# Tuning a minibinder against an SMP-30/gluconolactonase/LRE-like protein

The starting design is a helical, 70-residue minibinder that cannot be placed reliably on its target, a bacterial SMP-30/Gluconolactonase/LRE-like region domain-containing protein. All structures and binding effects here come from computation rather than experiment.

Target sequence: MAVQTIATYDSPCRMPNGLQWFEDELYVMDQQSDQVYVMNSEGYVTRIMDTPTENGSGITVGGGFLWTASNGITRFRDYRPTDTHVGWIYQLDLKTGAFINRWRTPDGGGIHGLEWEDGKLWVTAFNPKAIHICDPSDDMKVLETYEVPTERLHGLARDGDGIWCAHTTDQVIIKYDVETGVEQDRIQFGDDSPAPHGLSIKDGELWYSDAVMTGPGVGHDDPDREGPEIGRIKVS

Starting design: GKFDLSKRNKMEAAIEILGNYIQLLIANEGKLPESSIKEIKEILTKEAYELLSPEMKAVYEKYGLLKYMQ

This is the structural model for those sequences.
Amino acid sequence: MAVQTIATYDSPCRMPNGLQWFEDELYVMDQQSDQVYVMNSEGYVTRIMDTPTENGSGITVGGGFLWTASNGITRFRDYRPTDTHVGWIYQLDLKTGAFINRWRTPDGGGIHGLEWEDGKLWVTAFNPKAIHICDPSDDMKVLETYEVPTERLHGLARDGDGIWCAHTTDQVIIKYDVETGVEQDRIQFGDDSPAPHGLSIKDGELWYSDAVMTGPGVGHDDPDREGPEIGRIKVS
Amino acid sequence: GKFDLSKRNKMEAAIEILGNYIQLLIANEGKLPESSIKEIKEILTKEAYELLSPEMKAVYEKYGLLKYMQ
Repeated sequence: MAVQTIATYDSPCRMPNGLQWFEDELYVMDQQSDQVYVMNSEGYVTRIMDTPTENGSGITVGGGFLWTASNGITRFRDYRPTDTHVGWIYQLDLKTGAFINRWRTPDGGGIHGLEWEDGKLWVTAFNPKAIHICDPSDDMKVLETYEVPTERLHGLARDGDGIWCAHTTDQVIIKYDVETGVEQDRIQFGDDSPAPHGLSIKDGELWYSDAVMTGPGVGHDDPDREGPEIGRIKVS
Repeated sequence: GKFDLSKRNKMEAAIEILGNYIQLLIANEGKLPESSIKEIKEILTKEAYELLSPEMKAVYEKYGLLKYMQ
């Protein structure tokens, strides 16, 4: 069975990382600018929000808030006075992106994926490679930790009794049991396929981004490289 | 095609992982577990290092990690 990706929207920004469908709008974390782009279901940008996020990766919506993750020191833009060069989980105003609160990350490092589910935040981390479940109502306390063997955990998408996680380097998306952290399933991409970063589920379909973060040169303007994309994953 | 996504992904991974260690180095004042040092030894190549920002390079130099560069 071949895995196919269907590039569906033109990317609204240069480095579409985290994705989150919420109420027929697609929230896209632009890692380059640290803005959040909001797209309607027809693929048009309707809002662009400035955020305090640095080197933005994970994004989700829940509890009436926007949640973003800083991946640490950025190399994609000039620094702002408020850039801290460390990882944060941010709670932001859903309409404006304005700062409400923030917490340090579970391992003190950068955060690459976020998923809101049932009043909790699911958070990916690298050191160690793990998915954490955190409680924003209790000072972001880590409730559970599932260490995983596969590196570069990016986007998360809840799917029933499992959660999909994009492992960008190996171009594989693994579904982990939400109670045990044990692998239930996987979607392995070929070498010529995109490298998935953000993930979200919309109407039973798994959506992805490929941020196109760098080439052999400086930054993300490599002319020999296909541009960033947002699309859907079809498993036949 | 002539474009090699596997090479891109490996270099992007190295740069991102090295970047993520920056904030751990800062937070822990240069102290990392042996497993982290092992990973850095495997991915800290001259090519990857040259793609880091000057600020990132300075952290690696400050905490004495350049001795692991391949």

Each variant is compared with the parent, the best design so far. Edited positions always belong to the binder.

## The middle of helix 1 and its surroundings

Tyrosine in place of Asn20 is predicted to diminish binding. Neither design has a dependable pose, so contacts cannot say why, and asparagine stays.

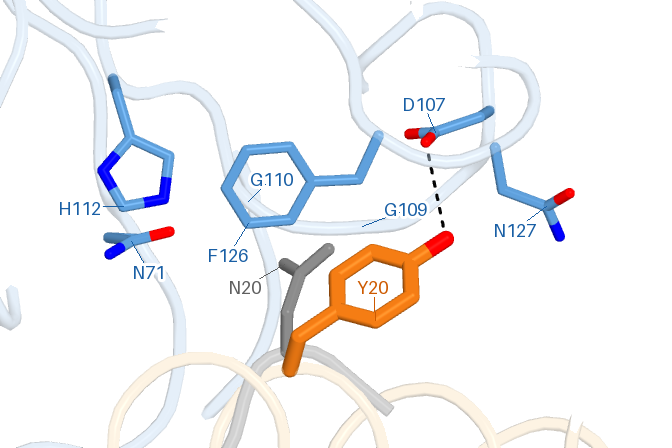
Tyrosine (orange) in place of Asn20 (gray), with target residues in blue, including His112 and Phe126. Each close-up shows one of several predicted models, with close polar atoms joined by dashes; only those that persist from model to model count as bonds in the text.

Phenylalanine in place of Leu24, together with arginine in place of Glu55 on helix 4, is predicted to make little difference. The phenylalanine rests against target Asp107 and Asn127, while the arginine lies along target Ile73 and Tyr79 and hydrogen-bonds to His85. These contacts bring no clear benefit, and neither edit is kept.

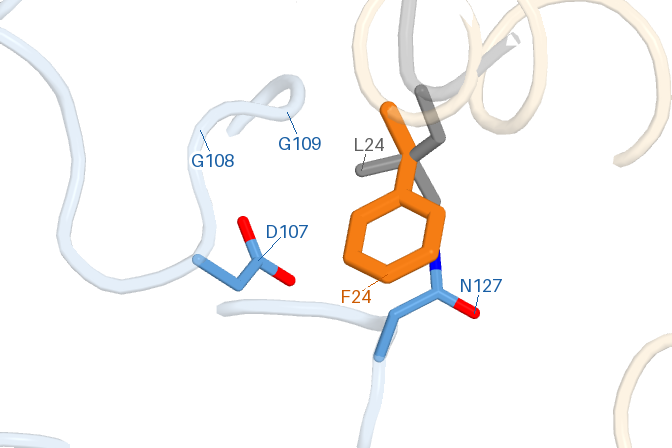
Phenylalanine in place of Leu24, near target Asp107 and Asn127.

Serine in place of Gln23 is predicted to boost binding greatly. Where the parent has no settled pose, this variant nestles Ser23 against target Val86 and Gly109, with hydrogen bonds to the backbone of Gly87 and Gly108. Glycines leave the backbone accessible, and a short hydroxyl side chain probably reaches it without holding the helix away. This variant becomes the parent.

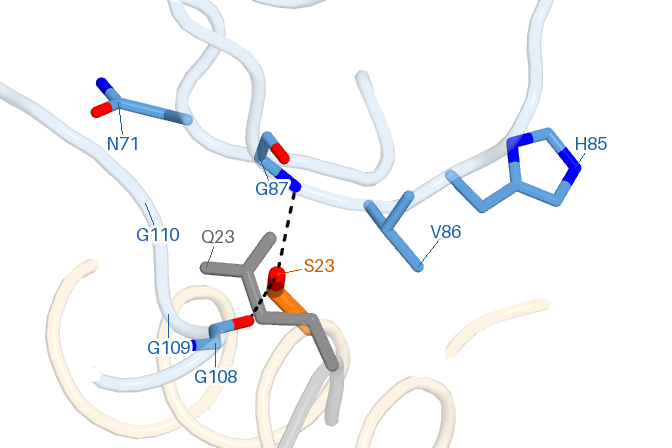
Serine in place of Gln23, among target Val86, Gly87, Gly108 and Gly109.

Aspartate in place of Glu12, with glutamine in place of Leu24, is expected to help. Position 12 trades contact with target Met213 and a salt bridge to Arg225 for a hydrogen bond to His220. Where leucine simply leans on target Gly109 and Asn127, Gln24 hydrogen-bonds to Asp107 and Asn127, and its backbone bonds to that of Gly108. An amide plausibly suits these polar loops, though the two edits' effects cannot be separated. Both carry forward.

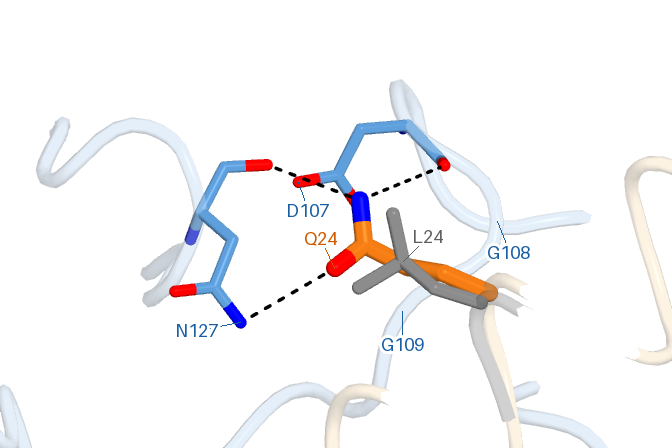
Glutamine in place of Leu24, beside target Asp107, Gly108 and Asn127.

## The patches around target Arg152 and Tyr79

Aspartate in place of Ala13 is predicted to weaken binding. It keeps alanine's contacts with target Arg152 and Thr169 and adds a salt bridge to the arginine, but binder Asn9 and Gln24 lose hydrogen bonds. The new pairing may not repay those losses and the cost of stripping water from a carboxylate. Alanine stays.

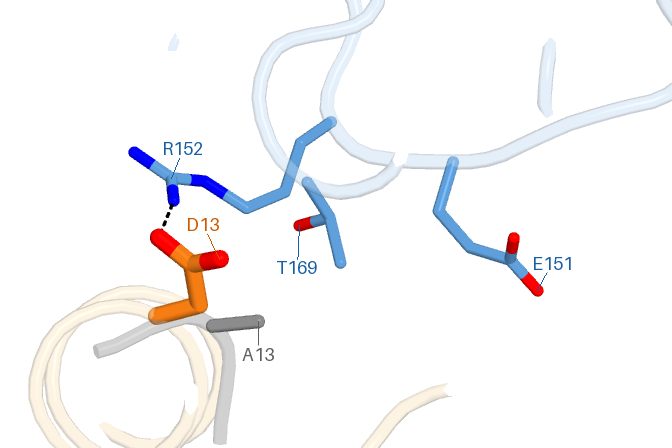
Aspartate in place of Ala13, near target Glu151, Arg152 and Thr169.

Isoleucine in place of Glu55 is expected to hurt. It touches target Ile73 as well as Tyr79, but cannot make glutamate's hydrogen bond to the tyrosine. Since the earlier arginine variant also makes a hydrogen bond here, this site may prefer a long polar side chain of either charge. Glutamate is retained.

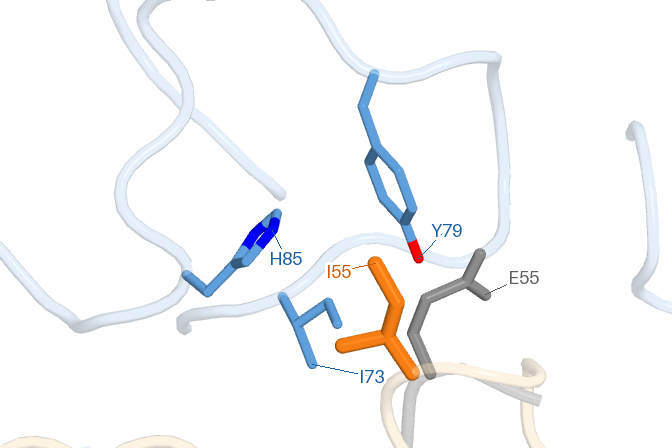
Isoleucine in place of Glu55, with target Ile73, Tyr79 and His85.

## The target's glycine-rich loop and His112

Lysine in place of Arg8, combined with tyrosine in place of Asn20, is predicted to be damaging. Lysine loses arginine's salt bridge to target Asp222. Tyrosine gives up asparagine's hydrogen bonds to target His112 and the Gly110 backbone, bonding instead to Asp107 and the Phe126 backbone. Tyrosine's earlier result suggests that the ring fits poorly, but either edit could contribute, and both are dropped.

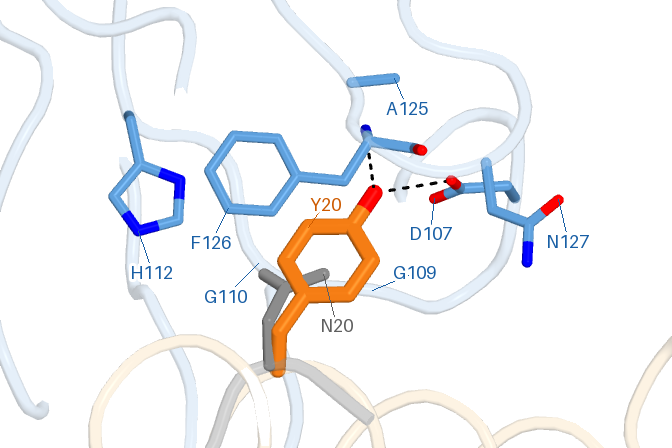
Tyrosine in place of Asn20, among target Asp107, Gly110, His112 and Phe126.

Putting glutamine back in place of Ser23 is predicted to weaken binding sharply. The hydrogen bonds to target Gly87 and Gly108 disappear, and the longer side chain reaches to the Asn71 backbone. This reversal supports the idea that the site needs a short polar group. Serine stays.

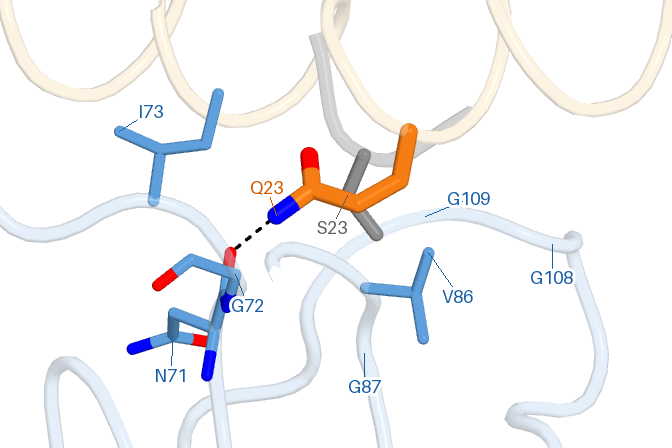
Glutamine in place of Ser23, near target Asn71, Gly87 and Gly108.

Aspartate in place of Glu16, again with glutamine in place of Ser23, is expected to hurt badly. Aspartate preserves the salt bridge to target Arg152 but loses glutamate's hydrogen bonds to His112 and His154, presumably for lack of reach. Gln23 again turns toward target Asn71. Because glutamine alone carries a large predicted penalty, aspartate's share is unknown. Neither is kept.

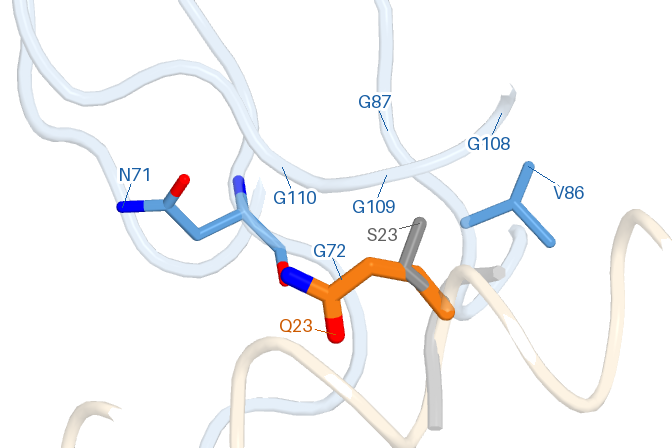
Glutamine in place of Ser23, with target Asn71, Gly72, Val86 and Gly110.

Glycine in place of Gln24 is predicted to diminish binding. The hydrogen bonds to target Asp107, Gly108 and Asn127 give way to glancing contact. Glycine's flexibility may also loosen the helix, and the parent stands.

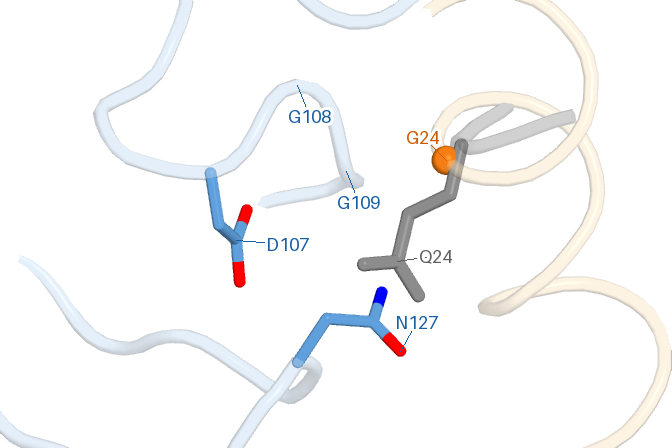
Glycine in place of Gln24, beside target Gly108, Gly109 and Asn127.

## The N-terminal half of helix 1

Arginine in place of Met11 is predicted to strengthen binding. Methionine has no lasting partner, whereas arginine lies against target Thr214 and hydrogen-bonds to it. Nearby, binder Lys2 gains a salt bridge to target Glu151, and binder Phe3 and Lys7 meet target Thr169 and Asp192, respectively. Binder Arg8 and Asp12 let go of target Asp222 and His220, so the benefit may reflect a resettling of this whole end. This variant becomes the parent.

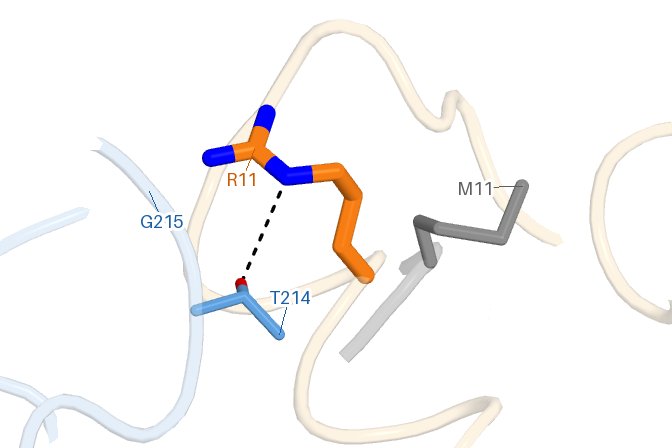
Arginine in place of Met11, next to target Thr214 and Gly215.

Lysine in place of Ile17 is predicted to be tolerated, with no clear gain. It maintains contact with target Phe126 and adds a salt bridge to Glu151. Binder Arg8, however, loses hydrogen bonds to target Asp192 and Ser193, which may cancel the benefit. Isoleucine stays.

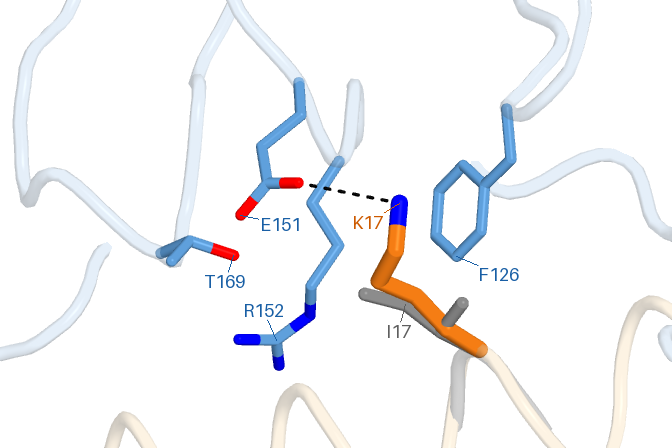
Lysine in place of Ile17, near target Phe126 and Glu151.

## The target loops along helix 1

Threonine in place of Gln24 is expected to leave binding about the same. The hydrogen bonds to target Asp107 and Asn127 go, but the backbone bond to Gly108 survives. Neither leucine nor glycine makes that bond, so it may matter more than glutamine's reach. The parent is unchanged.

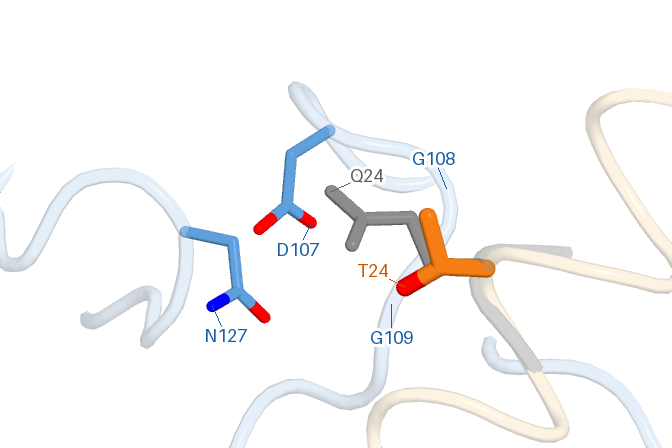
Threonine in place of Gln24, with target Asp107, Gly108 and Asn127.

Tryptophan in place of Asp12 is predicted to be damaging. In this parent, aspartate hydrogen-bonds to the backbone of target Met213 and Thr214, and to the threonine's side chain. Tryptophan spreads across target Arg75, Phe76, Met213 and Val218, but the added surface apparently cannot make up for those bonds. Aspartate is retained.

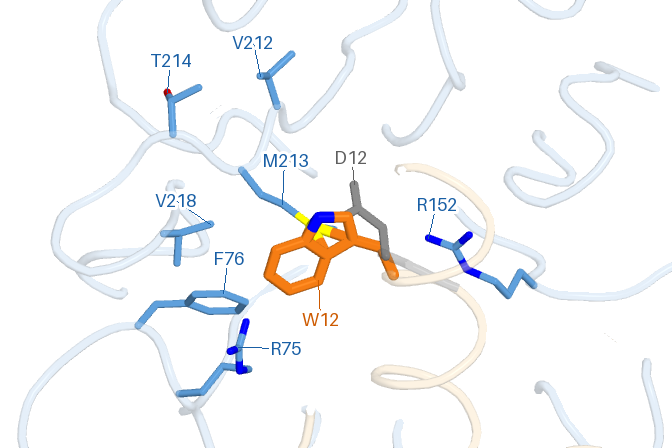
Tryptophan in place of Asp12, among target Arg75, Phe76, Met213 and Thr214.

Asparagine in place of Tyr21, with histidine in place of Ser23, is predicted to weaken binding. Tyrosine hydrogen-bonds to target Asn127, which its shorter replacement only grazes. Histidine, like glutamine before it, exchanges serine's hydrogen bonds for one to the backbone of target Asn71. Either change could be responsible, and neither carries forward.

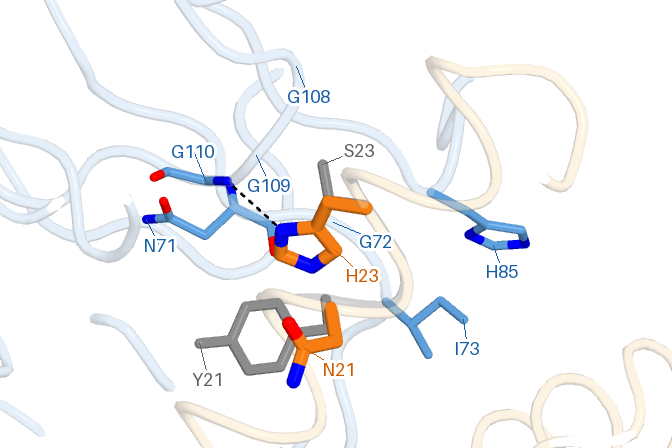
Histidine in place of Ser23, paired with asparagine in place of Tyr21, shown with target Asn71, Gly72 and Gly109.

## The whole interface

The best design carries Arg11, Asp12, Ser23 and Gln24. It has a confidently modelled interface and is predicted to bind far better than the start.

Final design: GKFDLSKRNKRDAAIEILGNYISQLIANEGKLPESSIKEIKEILTKEAYELLSPEMKAVYEKYGLLKYMQ

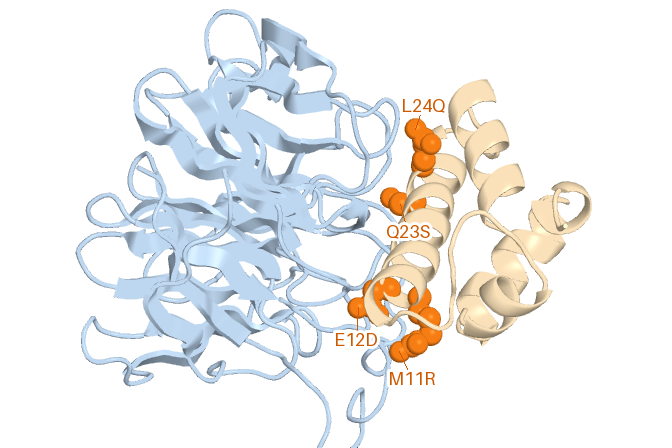
The final complex, with the target pale blue, the binder pale orange and the side chains that differ from the start as orange spheres.

The predictions favor a helix that hydrogen-bonds to the backbone of the target's loops. The clearest preference is for a small polar residue, serine, at binder position 23, against target Gly87 and Gly108. Position 24 accepts glutamine or threonine, while arginine at 11 and aspartate at 12 suit the loop around target Thr214.

Between these sites, binder Glu16 reaches target His112, Arg152 and His154, and binder Asn20 and Tyr21 bond to target Gly110 and Asn127, although their individual contributions are less certain. Position 17 can meet target Phe126 with isoleucine or lysine, and position 55 appears to prefer a polar side chain.

The predictions disfavor bulk at positions 12, 20 and especially 23, aspartate at 13, glycine at 24 and isoleucine at 55. On this surface, an extra salt bridge or a larger hydrophobic contact is not expected to help when it costs existing hydrogen bonds.